Side-chain chemistry at a nanobody interface with a Panacea domain protein

The surface covered by this nanobody was made of helical residues and neighbouring loops, with aromatic and aliphatic side chains lying among lysine, arginine and aspartate. It belonged to an antitoxin SocA-like Panacea domain-containing protein from Candidatus Avisuccinivibrio stercorigallinarum. All structures and binding effects described here were computed, and none was measured.

Target sequence: MKAQDLAYAIIDYAQRQRRPVNNISLQHLLFCCALSNYAAREGRLIEDEAFEAWSHGPVIRNIYVEFAHCGARDISKRFDKVQLMPANITKTLNYWLQRGPWDLIDRTCIRNGAWDRSRDPYVRTIIPESYIQEDAQTYGI

Starting nanobody (VHH): QVQLVESGGGLVQVGGSLRLSCVVSGSIFSDYAAGWYRQAPGKRREMVADILTDGETFYAGSVKGRFTISRDNAKKTSYLQMNNVKPEDTGVYYCRLTNYDDYWGQGTQVTVSS

Residues were numbered sequentially along each chain, without an antibody numbering scheme. At the start, the binder's CDR2 loop lay across target Lys91, Asn94 and Tyr95 and reached Arg99 and Ile141. Its CDR3 loop met target Arg19, Gln98, Arg99 and Asp103. Each variant was compared with the parent sequence, meaning the best design up to that point. Mutations were always in the binder.

1. Asparagine in place of Asp50, together with valine in place of Tyr59, gave a far poorer predicted binder. In the parent, CDR2 residue Asp50 had formed a salt bridge with target Arg99 and had rested against Tyr95, to which it was also hydrogen-bonded. Binder Tyr59 had only grazed target Ile141. The variant could not be placed reliably on the target. Asparagine has nearly the shape of aspartate but no charge, so loss of the salt bridge was a plausible cause, although the two mutations were not separated.

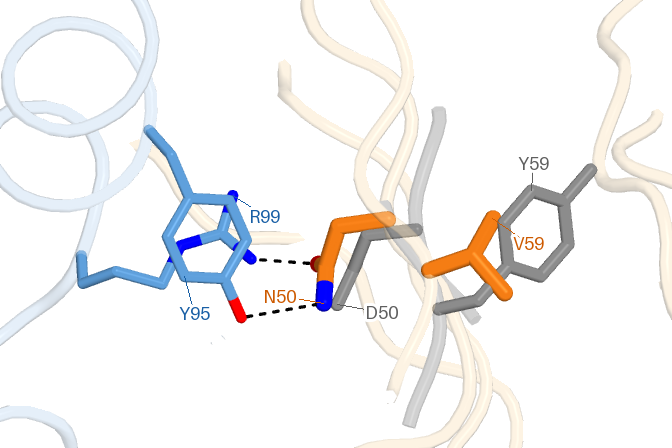
Asparagine in place of Asp50 and valine in place of Tyr59 are shown with target Tyr95 and Arg99, with old side chains gray, new ones orange and target residues blue. Only one of the repeated predictions is pictured each time, with dashes for its possible hydrogen bonds; only those that persist from model to model count as bonds in the text.

2. With leucine in place of Phe58, the nanobody was a much poorer predicted binder. This CDR2 ring had lain against target Lys91, Tyr95 and Ile141, and without it no dependable binding arrangement emerged. Leucine is also hydrophobic, but it is smaller and branched, which suggested that the site needed the broad, flat face of the ring.

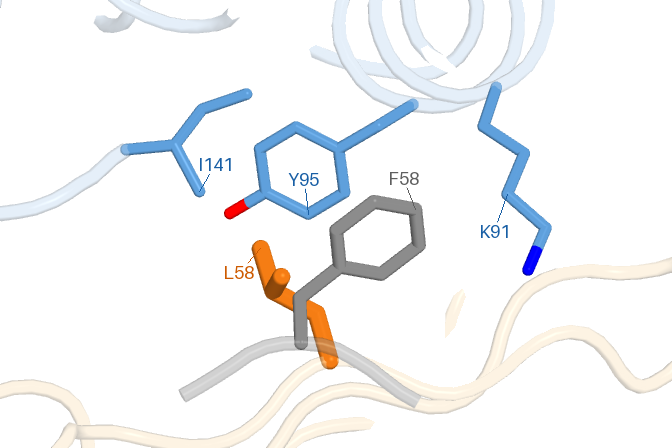
Leucine in place of Phe58 is shown with target Lys91, Tyr95 and Ile141.

3. Threonine in place of Asp31 and asparagine in place of Asp54 produced a far better predicted binder. Neither aspartate, in CDR1 and CDR2 respectively, had held a lasting contact with the target. Thr31 made none either, and Asn54 only brushed target Asn94. Nearby, binder Glu56 lost its salt bridge with target Lys91 and gained a hydrogen bond to Asn94, while Thr57 gained a backbone hydrogen bond to Lys91. Binder Asp50 lost its hydrogen bond to Tyr95. Removing negative charge may have let CDR2 settle differently, but the contacts did not clearly explain so large a gain or assign it to either mutation. This variant became the parent sequence.

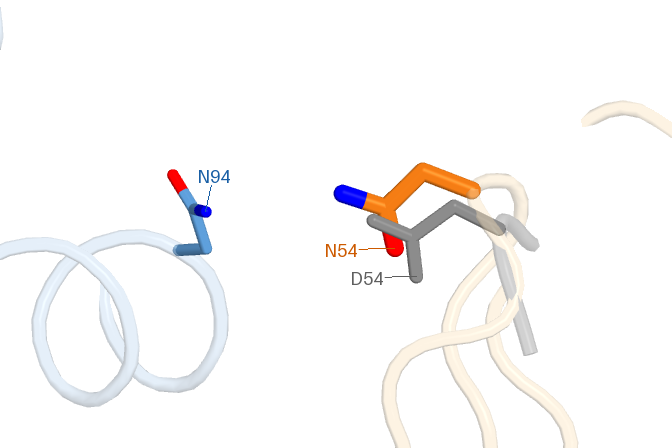
Asparagine in place of Asp54 is shown with target Asn94.

4. A variant carrying glutamate in place of Thr57 and serine in place of Thr98 was a far poorer predicted binder. In CDR2, position 57 kept its backbone hydrogen bond to target Lys91. In CDR3, Thr98 had leaned against target Arg99, whereas serine formed a hydrogen bond to it. Serine lacks the methyl group of threonine, so the new bond may have come at the expense of a close fit, though the added charge at position 57 could also have been responsible.

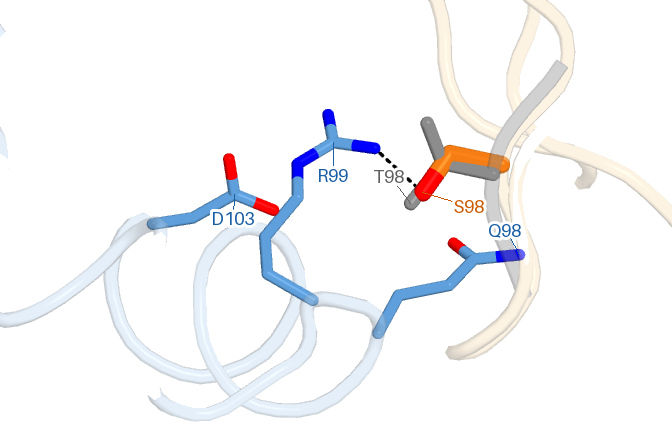
Serine in place of Thr98 is shown with target Gln98, Arg99 and Asp103.

5. Isoleucine in place of Asn99 made the nanobody a much poorer predicted binder. This CDR3 asparagine had been hydrogen-bonded to target Arg19, and the variant's position on the target was uncertain. An isoleucine side chain cannot form hydrogen bonds, so it probably left the arginine without a polar partner.

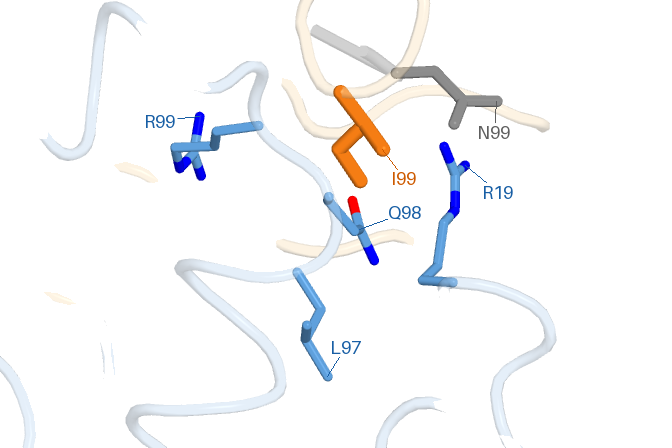
Isoleucine in place of Asn99 is shown with target Arg19, Leu97, Gln98 and Arg99, with the variant laid onto the earlier design's pose.

6. Histidine in place of Arg96, combined with glutamate in place of Tyr100, yielded a far poorer predicted binder. Both positions lay in CDR3. Arg96 had formed a salt bridge with target Asp103 while sitting near the like charge of Arg99, and the shorter histidine kept only a glancing contact with Arg99. Glu100 retained the main-chain hydrogen bond to target Gln98 and gained a salt bridge with Arg19, but lost the tyrosine's packing against Arg99. Binder Ala33 also came to rest on Gln98, and Asp50 regained its hydrogen bond to Tyr95. The new contacts apparently could not repay the lost ones, although neither mutation could be blamed alone.

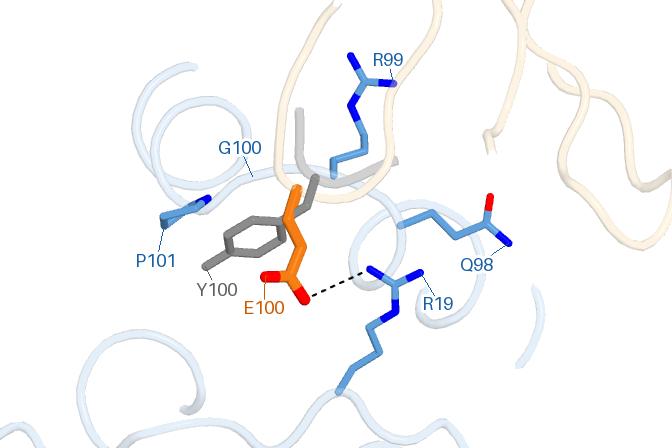
Glutamate in place of Tyr100 is shown with target Arg19, Gln98, Arg99, Gly100 and Pro101.

7. Tyrosine in place of Phe58 resulted in a much poorer predicted binder. Like the parent's phenylalanine, it lay against target Lys91 and Tyr95, and it added contact with Ile141 and a hydrogen bond to the Lys91 backbone. These contacts did not explain the decline. One possibility was that accommodating the hydroxyl group cost more than its hydrogen bond returned. Taken with the leucine variant, this pointed to a site closely matched to an unsubstituted ring.

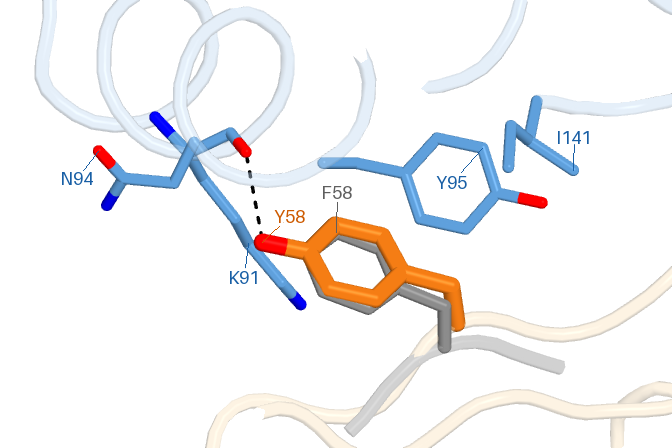
Tyrosine in place of Phe58 is shown with target Lys91, Asn94, Tyr95 and Ile141.

8. With threonine in place of Asp50 as its only mutation, the next variant was a far poorer predicted binder. The aspartate had rested on target Tyr95 and paired with Arg99, whereas the variant had no trustworthy placement. Threonine, like the asparagine tried earlier, is polar but neutral. Both results fitted a need for negative charge opposite Arg99, although threonine also changed the shape.

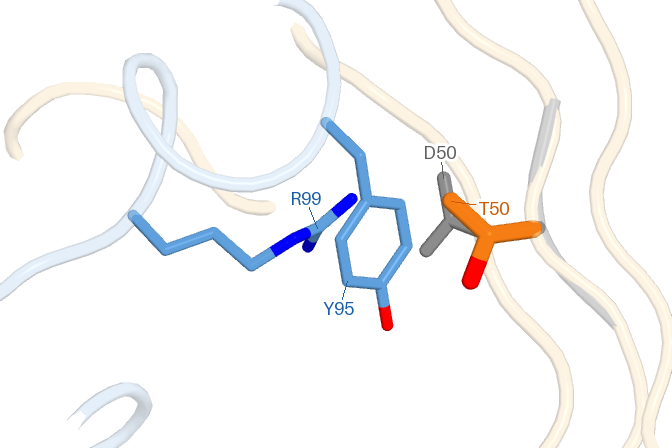
Threonine in place of Asp50 is shown with target Tyr95 and Arg99, with the variant laid onto the earlier design's pose.

9. Glutamate in place of Leu52 led to a much poorer predicted binder. This CDR2 leucine had covered target Asn94 and Tyr95, and the variant could not be positioned with any certainty. A carboxylate is costly to withdraw from water and probably suited this packing site badly, even with target Arg99 in the neighbourhood.

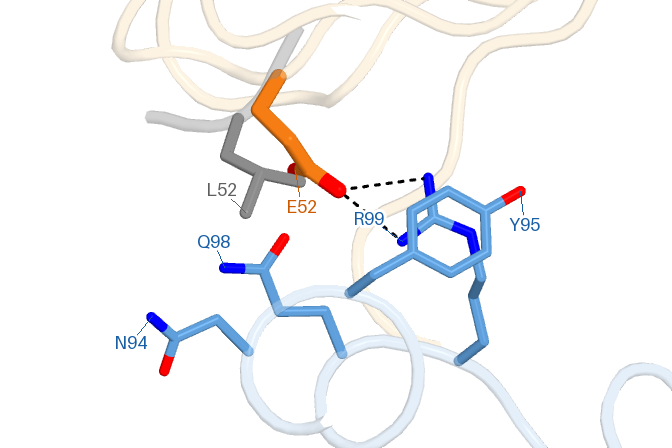
Glutamate in place of Leu52 is shown with target Asn94, Tyr95, Gln98 and Arg99.

10. Proline in place of Arg96 and valine in place of Thr98 together made a far poorer predicted binder. The parent residues had supplied the salt bridge to target Asp103 and packing against Arg99, respectively, and the variant gave no reliable complex. Proline removed the charge and could have distorted the base of CDR3. Valine kept the shape of threonine without its hydroxyl, but its own effect remained unknown.

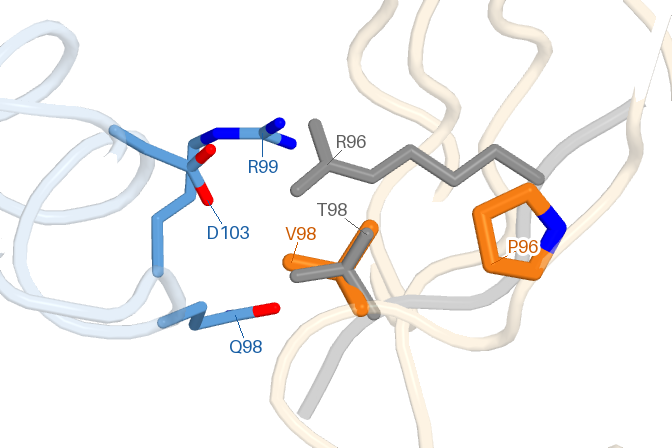
Proline in place of Arg96 and valine in place of Thr98 are shown with target Gln98, Arg99 and Asp103.

11. Aspartate in place of Glu56 gave a better predicted binder. The glutamate, in CDR2, had been hydrogen-bonded to target Asn94, whereas the aspartate nestled against Lys91. Binder Asp50 also recovered its hydrogen bond to Tyr95. The charge was unchanged, so the shorter, less flexible side chain may simply have fitted more neatly beside the lysine. This variant became the parent sequence.

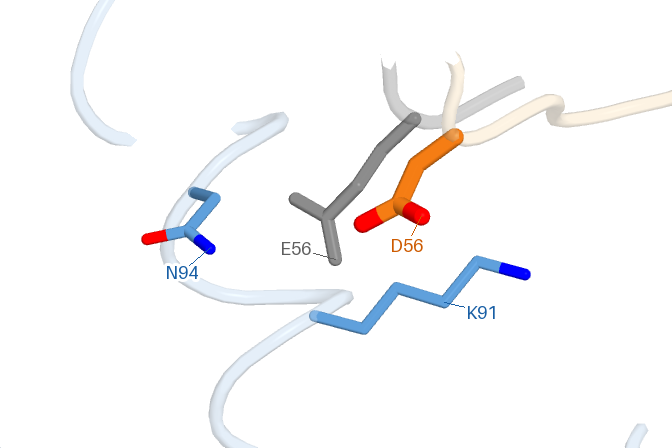
Aspartate in place of Glu56 is shown with target Lys91 and Asn94.

12. Glutamate in place of Thr57 and serine in place of Thr98, now tried on the Asp56 parent, made a poorer predicted binder, though by less than before. Position 57 only skimmed target Lys91 with either side chain. At position 98, packing against target Arg99 again gave way to a hydrogen bond. The pair was thus unfavourable in both backgrounds, but the share of each mutation was still unresolved.

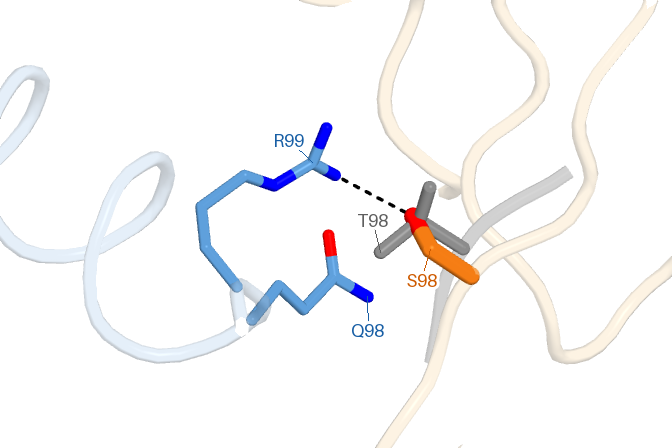
Serine in place of Thr98 is shown with target Gln98 and Arg99.

13. The variant with threonine in place of Tyr59 and methionine in place of Arg96 was a far poorer predicted binder. Tyr59 had made only light contact with target Gly140 and Ile141, while Arg96 had paired with Asp103. No dependable arrangement was found for the variant. Methionine is long like arginine but cannot form a salt bridge, which offered one explanation, and loss of the tyrosine may also have contributed.

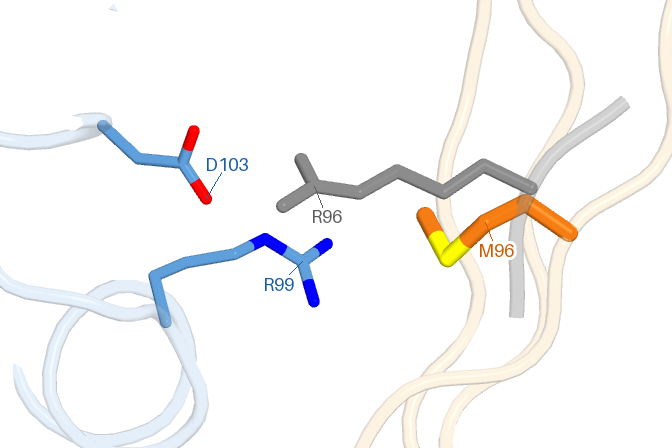
Methionine in place of Arg96 is shown with target Arg99 and Asp103.

14. Glycine in place of Arg96 was enough to make a much poorer predicted binder, with an uncertain position on the target. This mutation isolated position 96, removing both the salt bridge to target Asp103 and the like charge near Arg99. Glycine may also have loosened the loop. Still, every variant lacking this arginine had fared badly, suggesting that its attraction to Asp103 outweighed the repulsion.

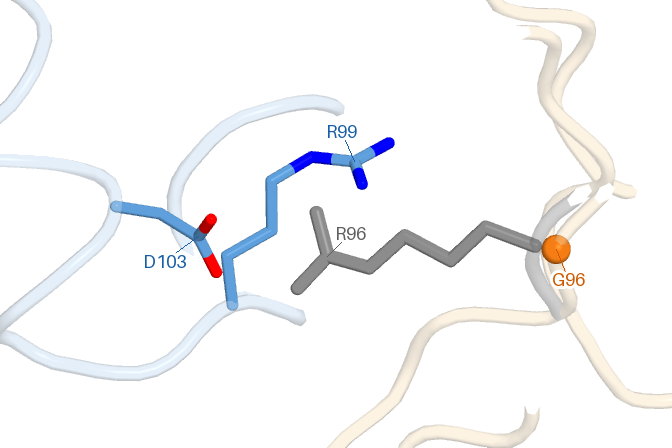
Glycine in place of Arg96 is shown with target Arg99 and Asp103, with the variant laid onto the earlier design's pose.

15. Serine in place of Asp102 produced a better predicted binder. This CDR3 aspartate had sat close to the like charge of target Asp103, whereas serine made no persistent contact. The gain came even though binder Asp50 lost its hydrogen bond to Tyr95 and Tyr100 lost packing against Arg19. Relief of repulsion was the likeliest reason, since this charge, unlike that of Arg96, had formed no compensating salt bridge with the target. The mutation was kept.

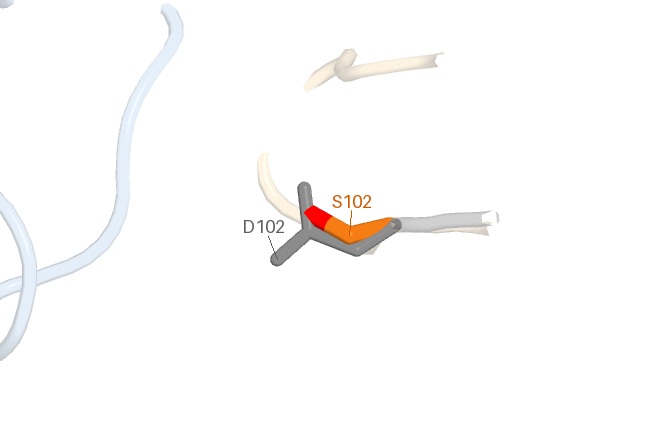
Serine in place of Asp102 is shown, with no target residue close enough to be drawn.

The best design overall carried Thr31, Asn54, Asp56 and Ser102. It was a far better predicted binder than the starting nanobody, and its interface was modelled with confidence.

Final nanobody: QVQLVESGGGLVQVGGSLRLSCVVSGSIFSTYAAGWYRQAPGKRREMVADILTNGDTFYAGSVKGRFTISRDNAKKTSYLQMNNVKPEDTGVYYCRLTNYDSYWGQGTQVTVSS

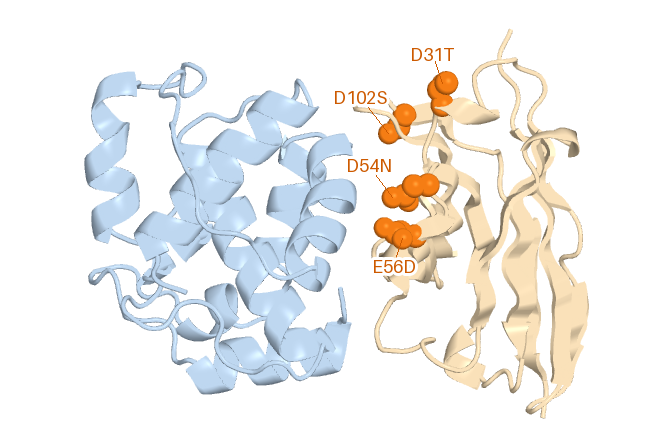
The whole final complex is shown with the target pale blue, the binder pale orange and the side chains that differ from the start as orange spheres.

For this target, the predictions favoured a nonpolar CDR2 patch over Lys91, Asn94 and Tyr95, supplied by binder Leu52 and Phe58, with a short acidic side chain at position 56. They also favoured complementary partners for the target's charged residues: binder Asp50 for Arg99, Arg96 for Asp103, and the polar Asn99 for Arg19. Binder Thr98 and Tyr100 lay against target Arg99, though neither was tested alone. Framework contacts in the final model also went untested, with binder Arg44 pairing with target Asp106, Met47 resting on Tyr95 and Ile141, and Gly61 forming a main-chain hydrogen bond with Tyr139.

Away from these contacts, the predictions favoured neutral polar residues over unpaired aspartates, at position 102 near target Asp103 and jointly at positions 31 and 54. They disfavoured neutralising Asp50 or Arg96, placing an acid at position 52, making position 99 hydrophobic, and either shrinking Phe58 or adding a hydroxyl to it. An extra hydrogen bond or salt bridge was not in itself a sign of a better predicted binder.